A minibinder series against a Paenibacillaceae CYTH domain-containing protein

The starting design is a helical minibinder of 84 residues that rests mainly its third and fourth helices against a CYTH domain-containing protein from Paenibacillaceae. Every structure and binding outcome here comes from prediction, with nothing measured.

The target, possibly one domain of the protein: METLFSGYGIEIIERDKKLFIQYDAGEIVDLMIEVEVTEDESIKAQKSDTDAYEVIIKLQNEKRPYNKLNY

The starting binder: MSKREQLKQLLSRGDPRKSESVRREALRLLRELAGSKEEAIKVLFEVFDELAEEKMKNSFVTKLMLEERLPEKKEEYADVLFNQ

The predicted pose of the binder on its target:
């Protein structure tokens, strides 16, 4: 597992040759999740805070599968 | 700790829209904090805003998501707590 980027309220990691964005998807309640993303999505999410937000909104609108992160 | 702080901790960890036990406990605390439904809604929204502000300080993505969604989410919480 390798962290490729941390910023804008997200982290992007590489694990098993796949890319994931990790962020808090909770509204008031904390809910840390990770979502598998494409290389293009990873690159865009690293460009700016607004681009990161746009990627996250896309993931949510698609209802893309996610894993909850444990503490 | 204060009843207000107890409510903040409850709502930071549980969702009254999804949990009856969270809903009942939130109502219990609100009844102790307010003398009317109107006052209880005001307290709820104040606590909600405080929690949202704390989260928004730490994440730009969270800030944008919450700014867009907060008015509707406040109403959902109030509906679940006060209108059944």
């Amino acid at each position: 597992m390798e962290t490729l980027f941390s910023g804008y309220g997200i982290e992007i990691i590489e694990r098993d040759k796949k890319l994931f964005i990790q962020y808090d998807a909770g509204e008031i309640v904390d809910l840390m999740i990770e979502v598998e993303v494409t290389e293009d999505e990873s690159i865009k999410a690293q460009k700016s805070d607004t681009d990161a937000y746009e990627v996250i909104i896309k993931l949510q609108n698609e209802k893309r599968p996610y894993n909850k992160l444990n503490y | 700790m204060s009843k207000r702080e107890q409510l903040k901790q409850l709502l930071s960890r549980g969702d009254p829209r999804k949990s009856e036990s969270v809903r009942r406990e939130a109502l219990r605390l609100l009844r102790e904090l307010a003398g009317s439904k109107e006052e209880a809604i005001k307290v709820l929204f104040e606590v909600f805003d405080e929690l949202a502000e704390e989260k928004m300080k730490n994440s730009f993505v969270t800030k944008l998501m919450l700014e867009e969604r907060l008015p509707e989410k406040k109403e959902e919480y109030a509906d679940v707590l006060f209108n059944q």

The binder holds two neighboring patches. One is the target's acidic stretch from D24 to D30, mostly loop, with the hydrophobic I28 within it. Binder F48 and L51 lie against I28, R17 and K73 pair with target E27, and K55 bridges target D24 and D30 while hydrogen bonding to the loop's backbone. The other is the target helix spanning D49 to Q60, lined by binder helix 4, whose V61 also makes a backbone hydrogen bond with target Y8.

We begin with F60Y/M65G/L66Y in binder helix 4, where the original residues touch target D49, Y53 and E27, respectively. The predicted effect is negative, and the variant has no reliable placement on the target. Glycine removes a packing side chain and tends to loosen helices, which makes M65G a suspect, though this step does not isolate it.

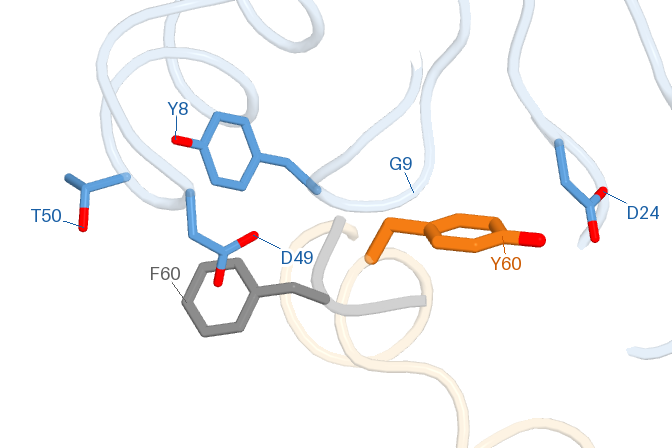
F60Y is shown with the old side chain in gray, the new one in orange, and target Y8, G9, D24, D49 and T50 in blue. The close-ups each come from a single predicted structure, whose polar contacts are dashed; the text follows the consensus of the predictions, so the two can differ.

S59F changes a binder loop serine that only grazes target Y8 and G9. This variant is predicted to bind more weakly than the start. Its position is uncertain, but the loop may need a small or polar residue leading into helix 4.

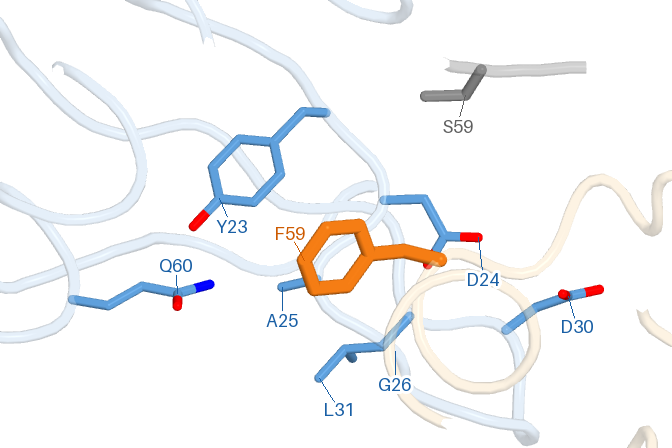
S59F is overlaid on the starting pose, near target Y23, D24, A25 and G26.

In binder helix 1, L11Y replaces a leucine at the fringe of target I28 and V29. The mutation is computed to be unfavorable. No dependable complex emerges, and one guess is that the ring is too bulky for the space beside the target loop.

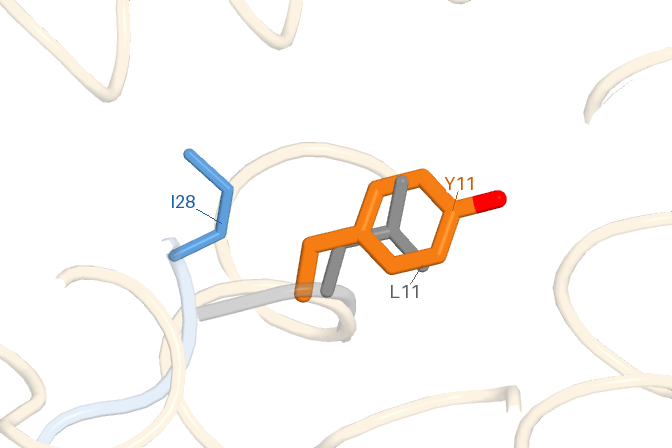
L11Y is overlaid on the starting pose beside target I28.

Binder R69 hydrogen bonds to target Q60, and R69Y puts an aromatic ring in its place. It comes out behind the start in the prediction, without a well-defined binding mode. Tyrosine can hydrogen bond too, but it may lack the flexible reach or the charge that suits this acidic surface.

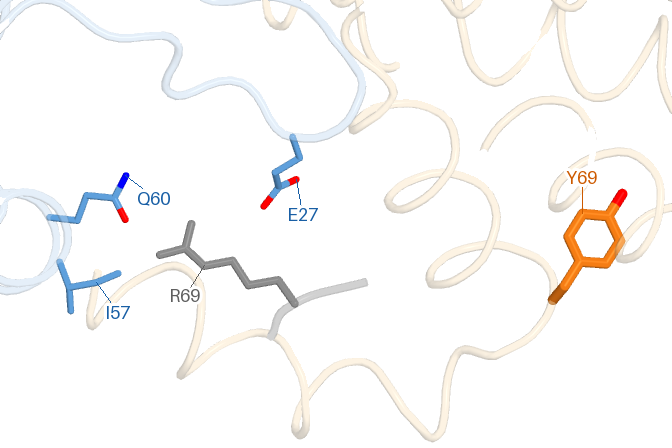
R69Y is overlaid on the starting pose with target E27, I57 and Q60.

L66I swaps the binder leucine lying against target E27 for its isomer. The change is predicted to weaken binding, and the new contacts cannot be read with any certainty. Isoleucine branches closer to the backbone, which could disturb helix 4 or its fit against the loop.

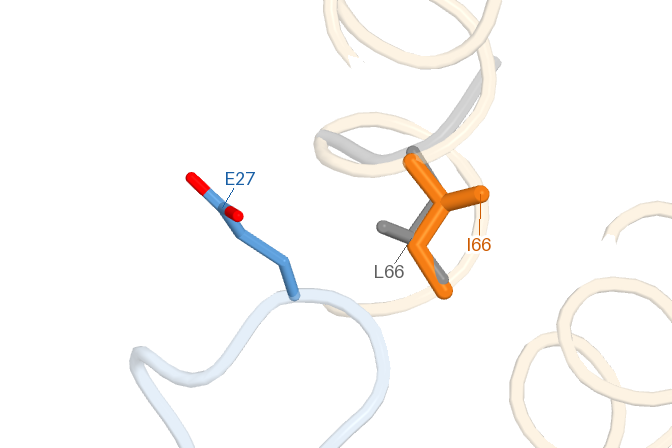
L66I is shown next to target E27.

Next comes F60Y alone, adding a hydroxyl to the binder ring that rests on target D49. Predicted binding is essentially unchanged, and the start remains the best design so far. The tyrosine keeps D49 and adds packing and a backbone hydrogen bond with target Y8, to no evident benefit. The first step's loss therefore probably involves M65G, L66Y or the combination.

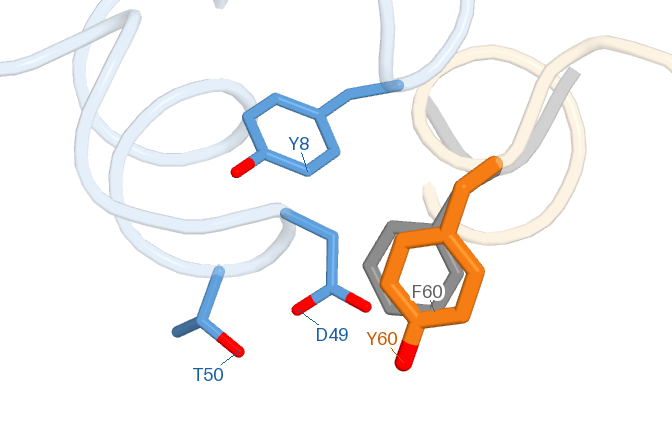
F60Y is shown among target Y8, D49 and T50.

F60E/V61I/K73R alters binder F60 on target D49, V61 against Y8, A52 and I56, and K73 at its salt bridge with E27. Together the mutations are computed to be unfavorable, and the docking becomes uncertain. A glutamate near D49 could be repelled, but the other two changes may contribute as well.

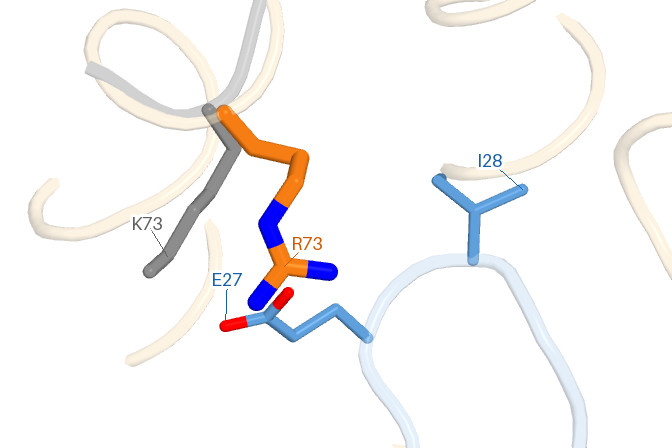
K73R is overlaid on the starting pose beside target E27 and I28.

M65W enlarges the binder residue that leans on target Y53. The predicted effect is negative. With no trustworthy arrangement to inspect, we can only infer that a rigid indole fits against the target helix less readily than a flexible methionine.

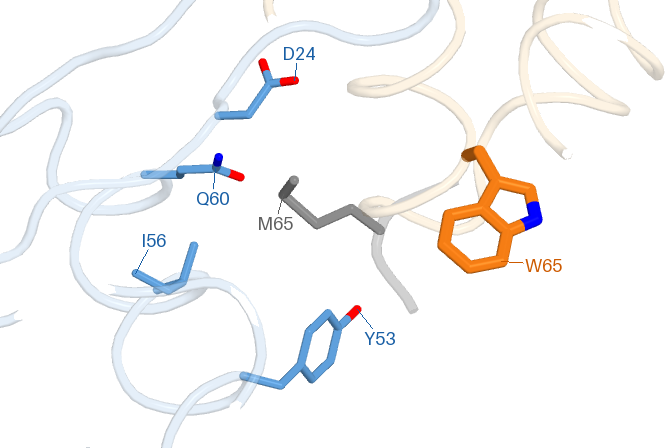
M65W is overlaid on the starting pose among target D24, Y53, I56 and Q60.

R69L returns to the binder arginine that reaches target Q60. This variant is predicted to bind more weakly than the start, and its placement is unresolved. Since leucine and tyrosine both fall short, the arginine's charge or long polar reach probably matters.

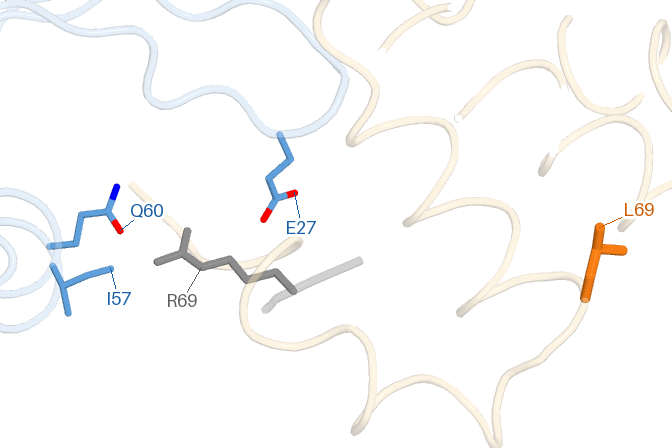
R69L is overlaid on the starting pose with target E27, I57 and Q60.

F60P replaces the ring on target D49 with proline, at the beginning of binder helix 4. It is predicted to strengthen binding greatly and becomes the best design so far. P60 touches both Y8 and D49, while binder V61 shifts its packing from target A52 and I56 to Y8 and I10. Binder K55 loses its bridge to D30. Proline often suits a helix's first turn, and here it may fix the backbone in a shape that seats V61 by Y8.

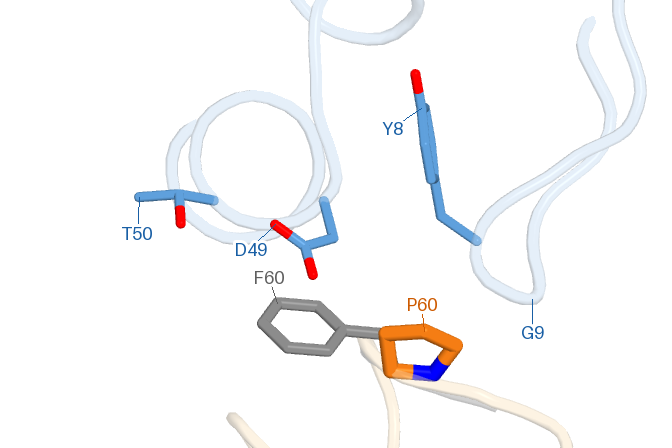
F60P is shown with target Y8, G9, D49 and T50.

On that background, K73I replaces the binder lysine that both lies against target E27 and pairs with its charge. The mutation is computed to be favorable and is carried forward. I73 keeps the packing, binder R69 now forms a salt bridge with E27, and K55 regains D30. There are apparent costs, as binder D15 approaches the like-charged E27 and Y77 leaves target I28. Position 73 seems to need nonpolar bulk more than charge, given that nearby arginines can pair with E27.

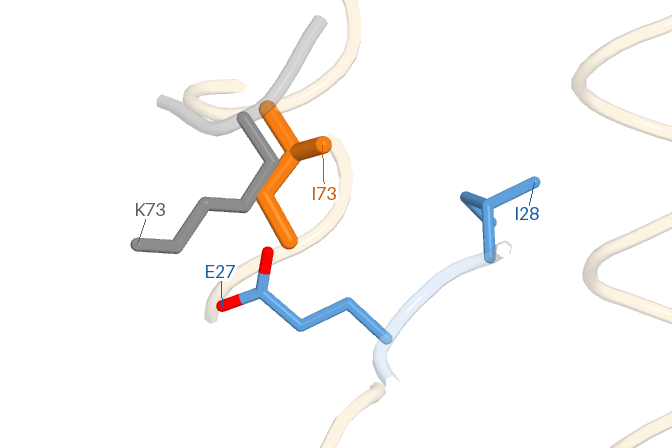
K73I is shown beside target E27 and I28.

R17N/K55M/P60K changes binder R17, paired with target E27; K55, which engages D24, D30 and the loop backbone; and P60, on Y8 and D49. The variant comes out far behind the best design so far in the prediction, with no clear docking position. Losing two charged anchors and the proline could each hurt, and their shares cannot be separated.

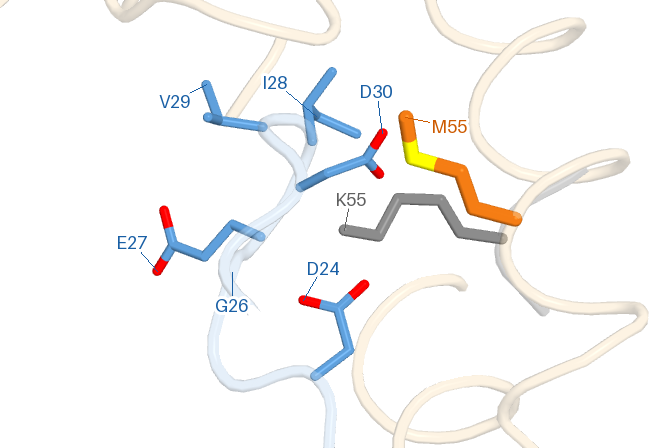
K55M is overlaid on the earlier design's pose, with target D24 and G26 through D30.

S12R/F48I/L51I involves binder S12, whose backbone hydrogen bonds to that of target D30, and the two helix 3 residues covering I28. The resulting design is predicted to bind more tightly, so all three mutations are kept. R12 preserves the backbone bond and adds packing and a salt bridge with D30. Both new isoleucines touch I28, joined now by binder I73 and Y77. Binder D15 is no longer close to E27, and K55 gives up its packing on E27 and I28. The added charge pair and a fuller enclosure of I28 are both plausible causes, but no single mutation can take the credit.

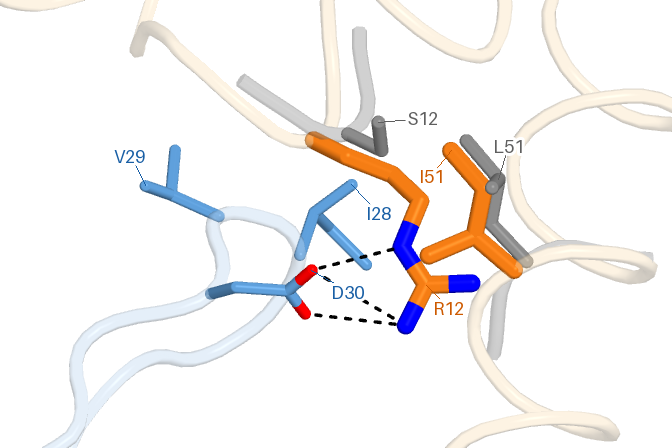
S12R and L51I are shown around target I28, V29 and D30.

S59W/L64M/M65W changes binder S59 at the edge of target Y8 and G9, L64 on Y53, and M65, which by now contacts Y23, Y53 and I56. The predicted effect is strongly negative. W59 meets target G9 and D24, M64 spreads over D49, T50 and Y53, and W65 moves to A25 and Q60, while binder V61 loses I10. The set may be trading well-fitted hydrophobic packing for contact with more polar surface, consistent with the earlier results for S59F and M65W.

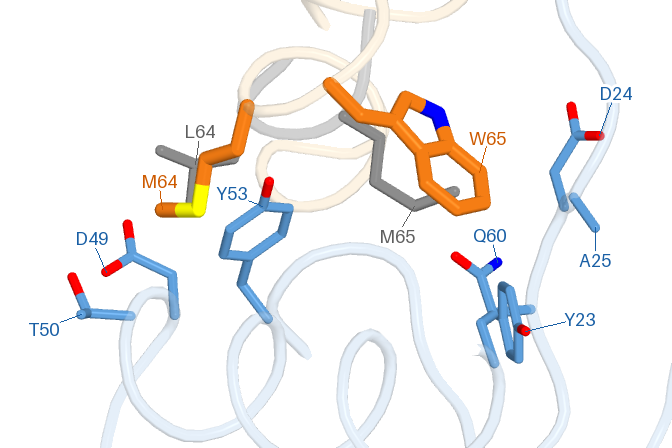
L64M and M65W are shown with target Y23, A25, D49, T50, Y53 and Q60.

I73A trims the binder side chain lying across target E27 and I28 to a methyl group. This is predicted to weaken binding severely. A73 scarcely reaches I28, binder R17 and R69 both lose their bridges to E27, and D15 again approaches that glutamate. Binder K55 also loses its bond to target G26, and new contacts from V61 to D49 and T62 to D24 do not appear to compensate. The isoleucine probably helps hold the loop where its polar partners can reach it.

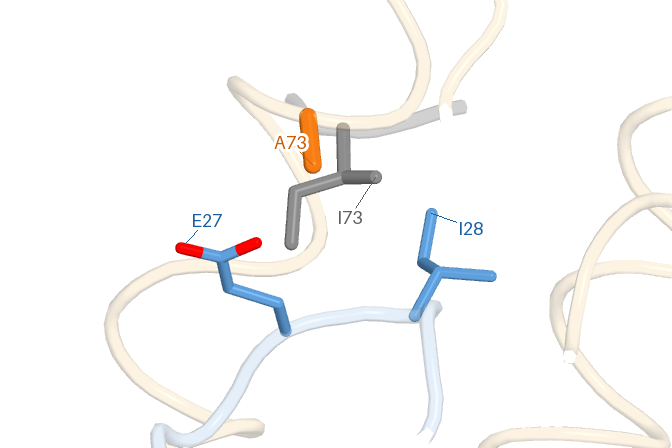
I73A is shown beside target E27 and I28.

L11S puts a small polar residue where the binder leucine brushes target I28 and V29. The prediction shows no appreciable change, and the leucine stays. Serine makes the same marginal contacts, suggesting that this position contributes little, although the tyrosine result points to a limit on size.

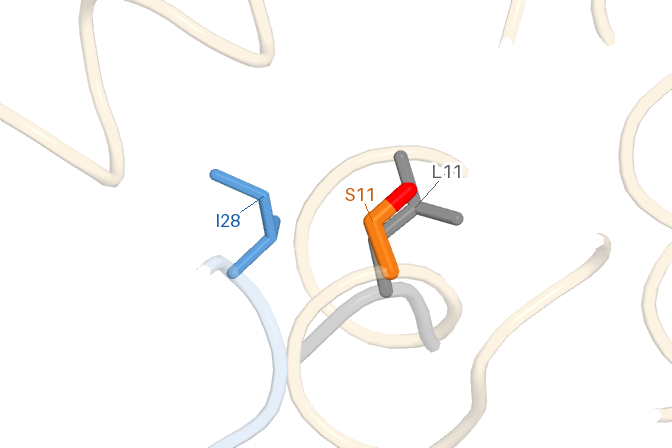
L11S is shown next to target I28.

The best design overall carries S12R/F48I/L51I/F60P/K73I. It is predicted to bind far more tightly than the start, with a well-defined modelled interface.

Its sequence: MSKREQLKQLLRRGDPRKSESVRREALRLLRELAGSKEEAIKVLFEVIDEIAEEKMKNSPVTKLMLEERLPEIKEEYADVLFNQ

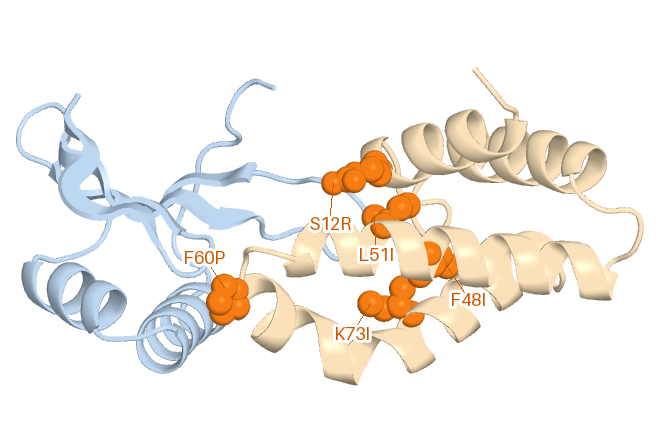
The final complex is shown with the target in pale blue, the binder in pale orange, and the side chains that differ from the start as orange spheres.

For this target, the predictions favor a binder that surrounds the acidic loop with positive charge and covers its I28 with nonpolar side chains. On the binder, that means R12 for target D30, R17 and R69 for E27, and K55 for D24, D30 and the loop backbone. Isoleucines at 48, 51 and 73 join Y77 around I28, with the clearest evidence at 73, where isoleucine is favored over both lysine and alanine. Along helix 4, the preferred arrangement has proline at 60, V61 against target Y8 and I10, L64 and M65 on Y53, and leucine at 66 against E27. The predictions argue against aromatic residues at binder positions 11 and 59, tryptophan at 65, isoleucine at 66, leucine or tyrosine at 69, and giving up R17, K55 and P60 together.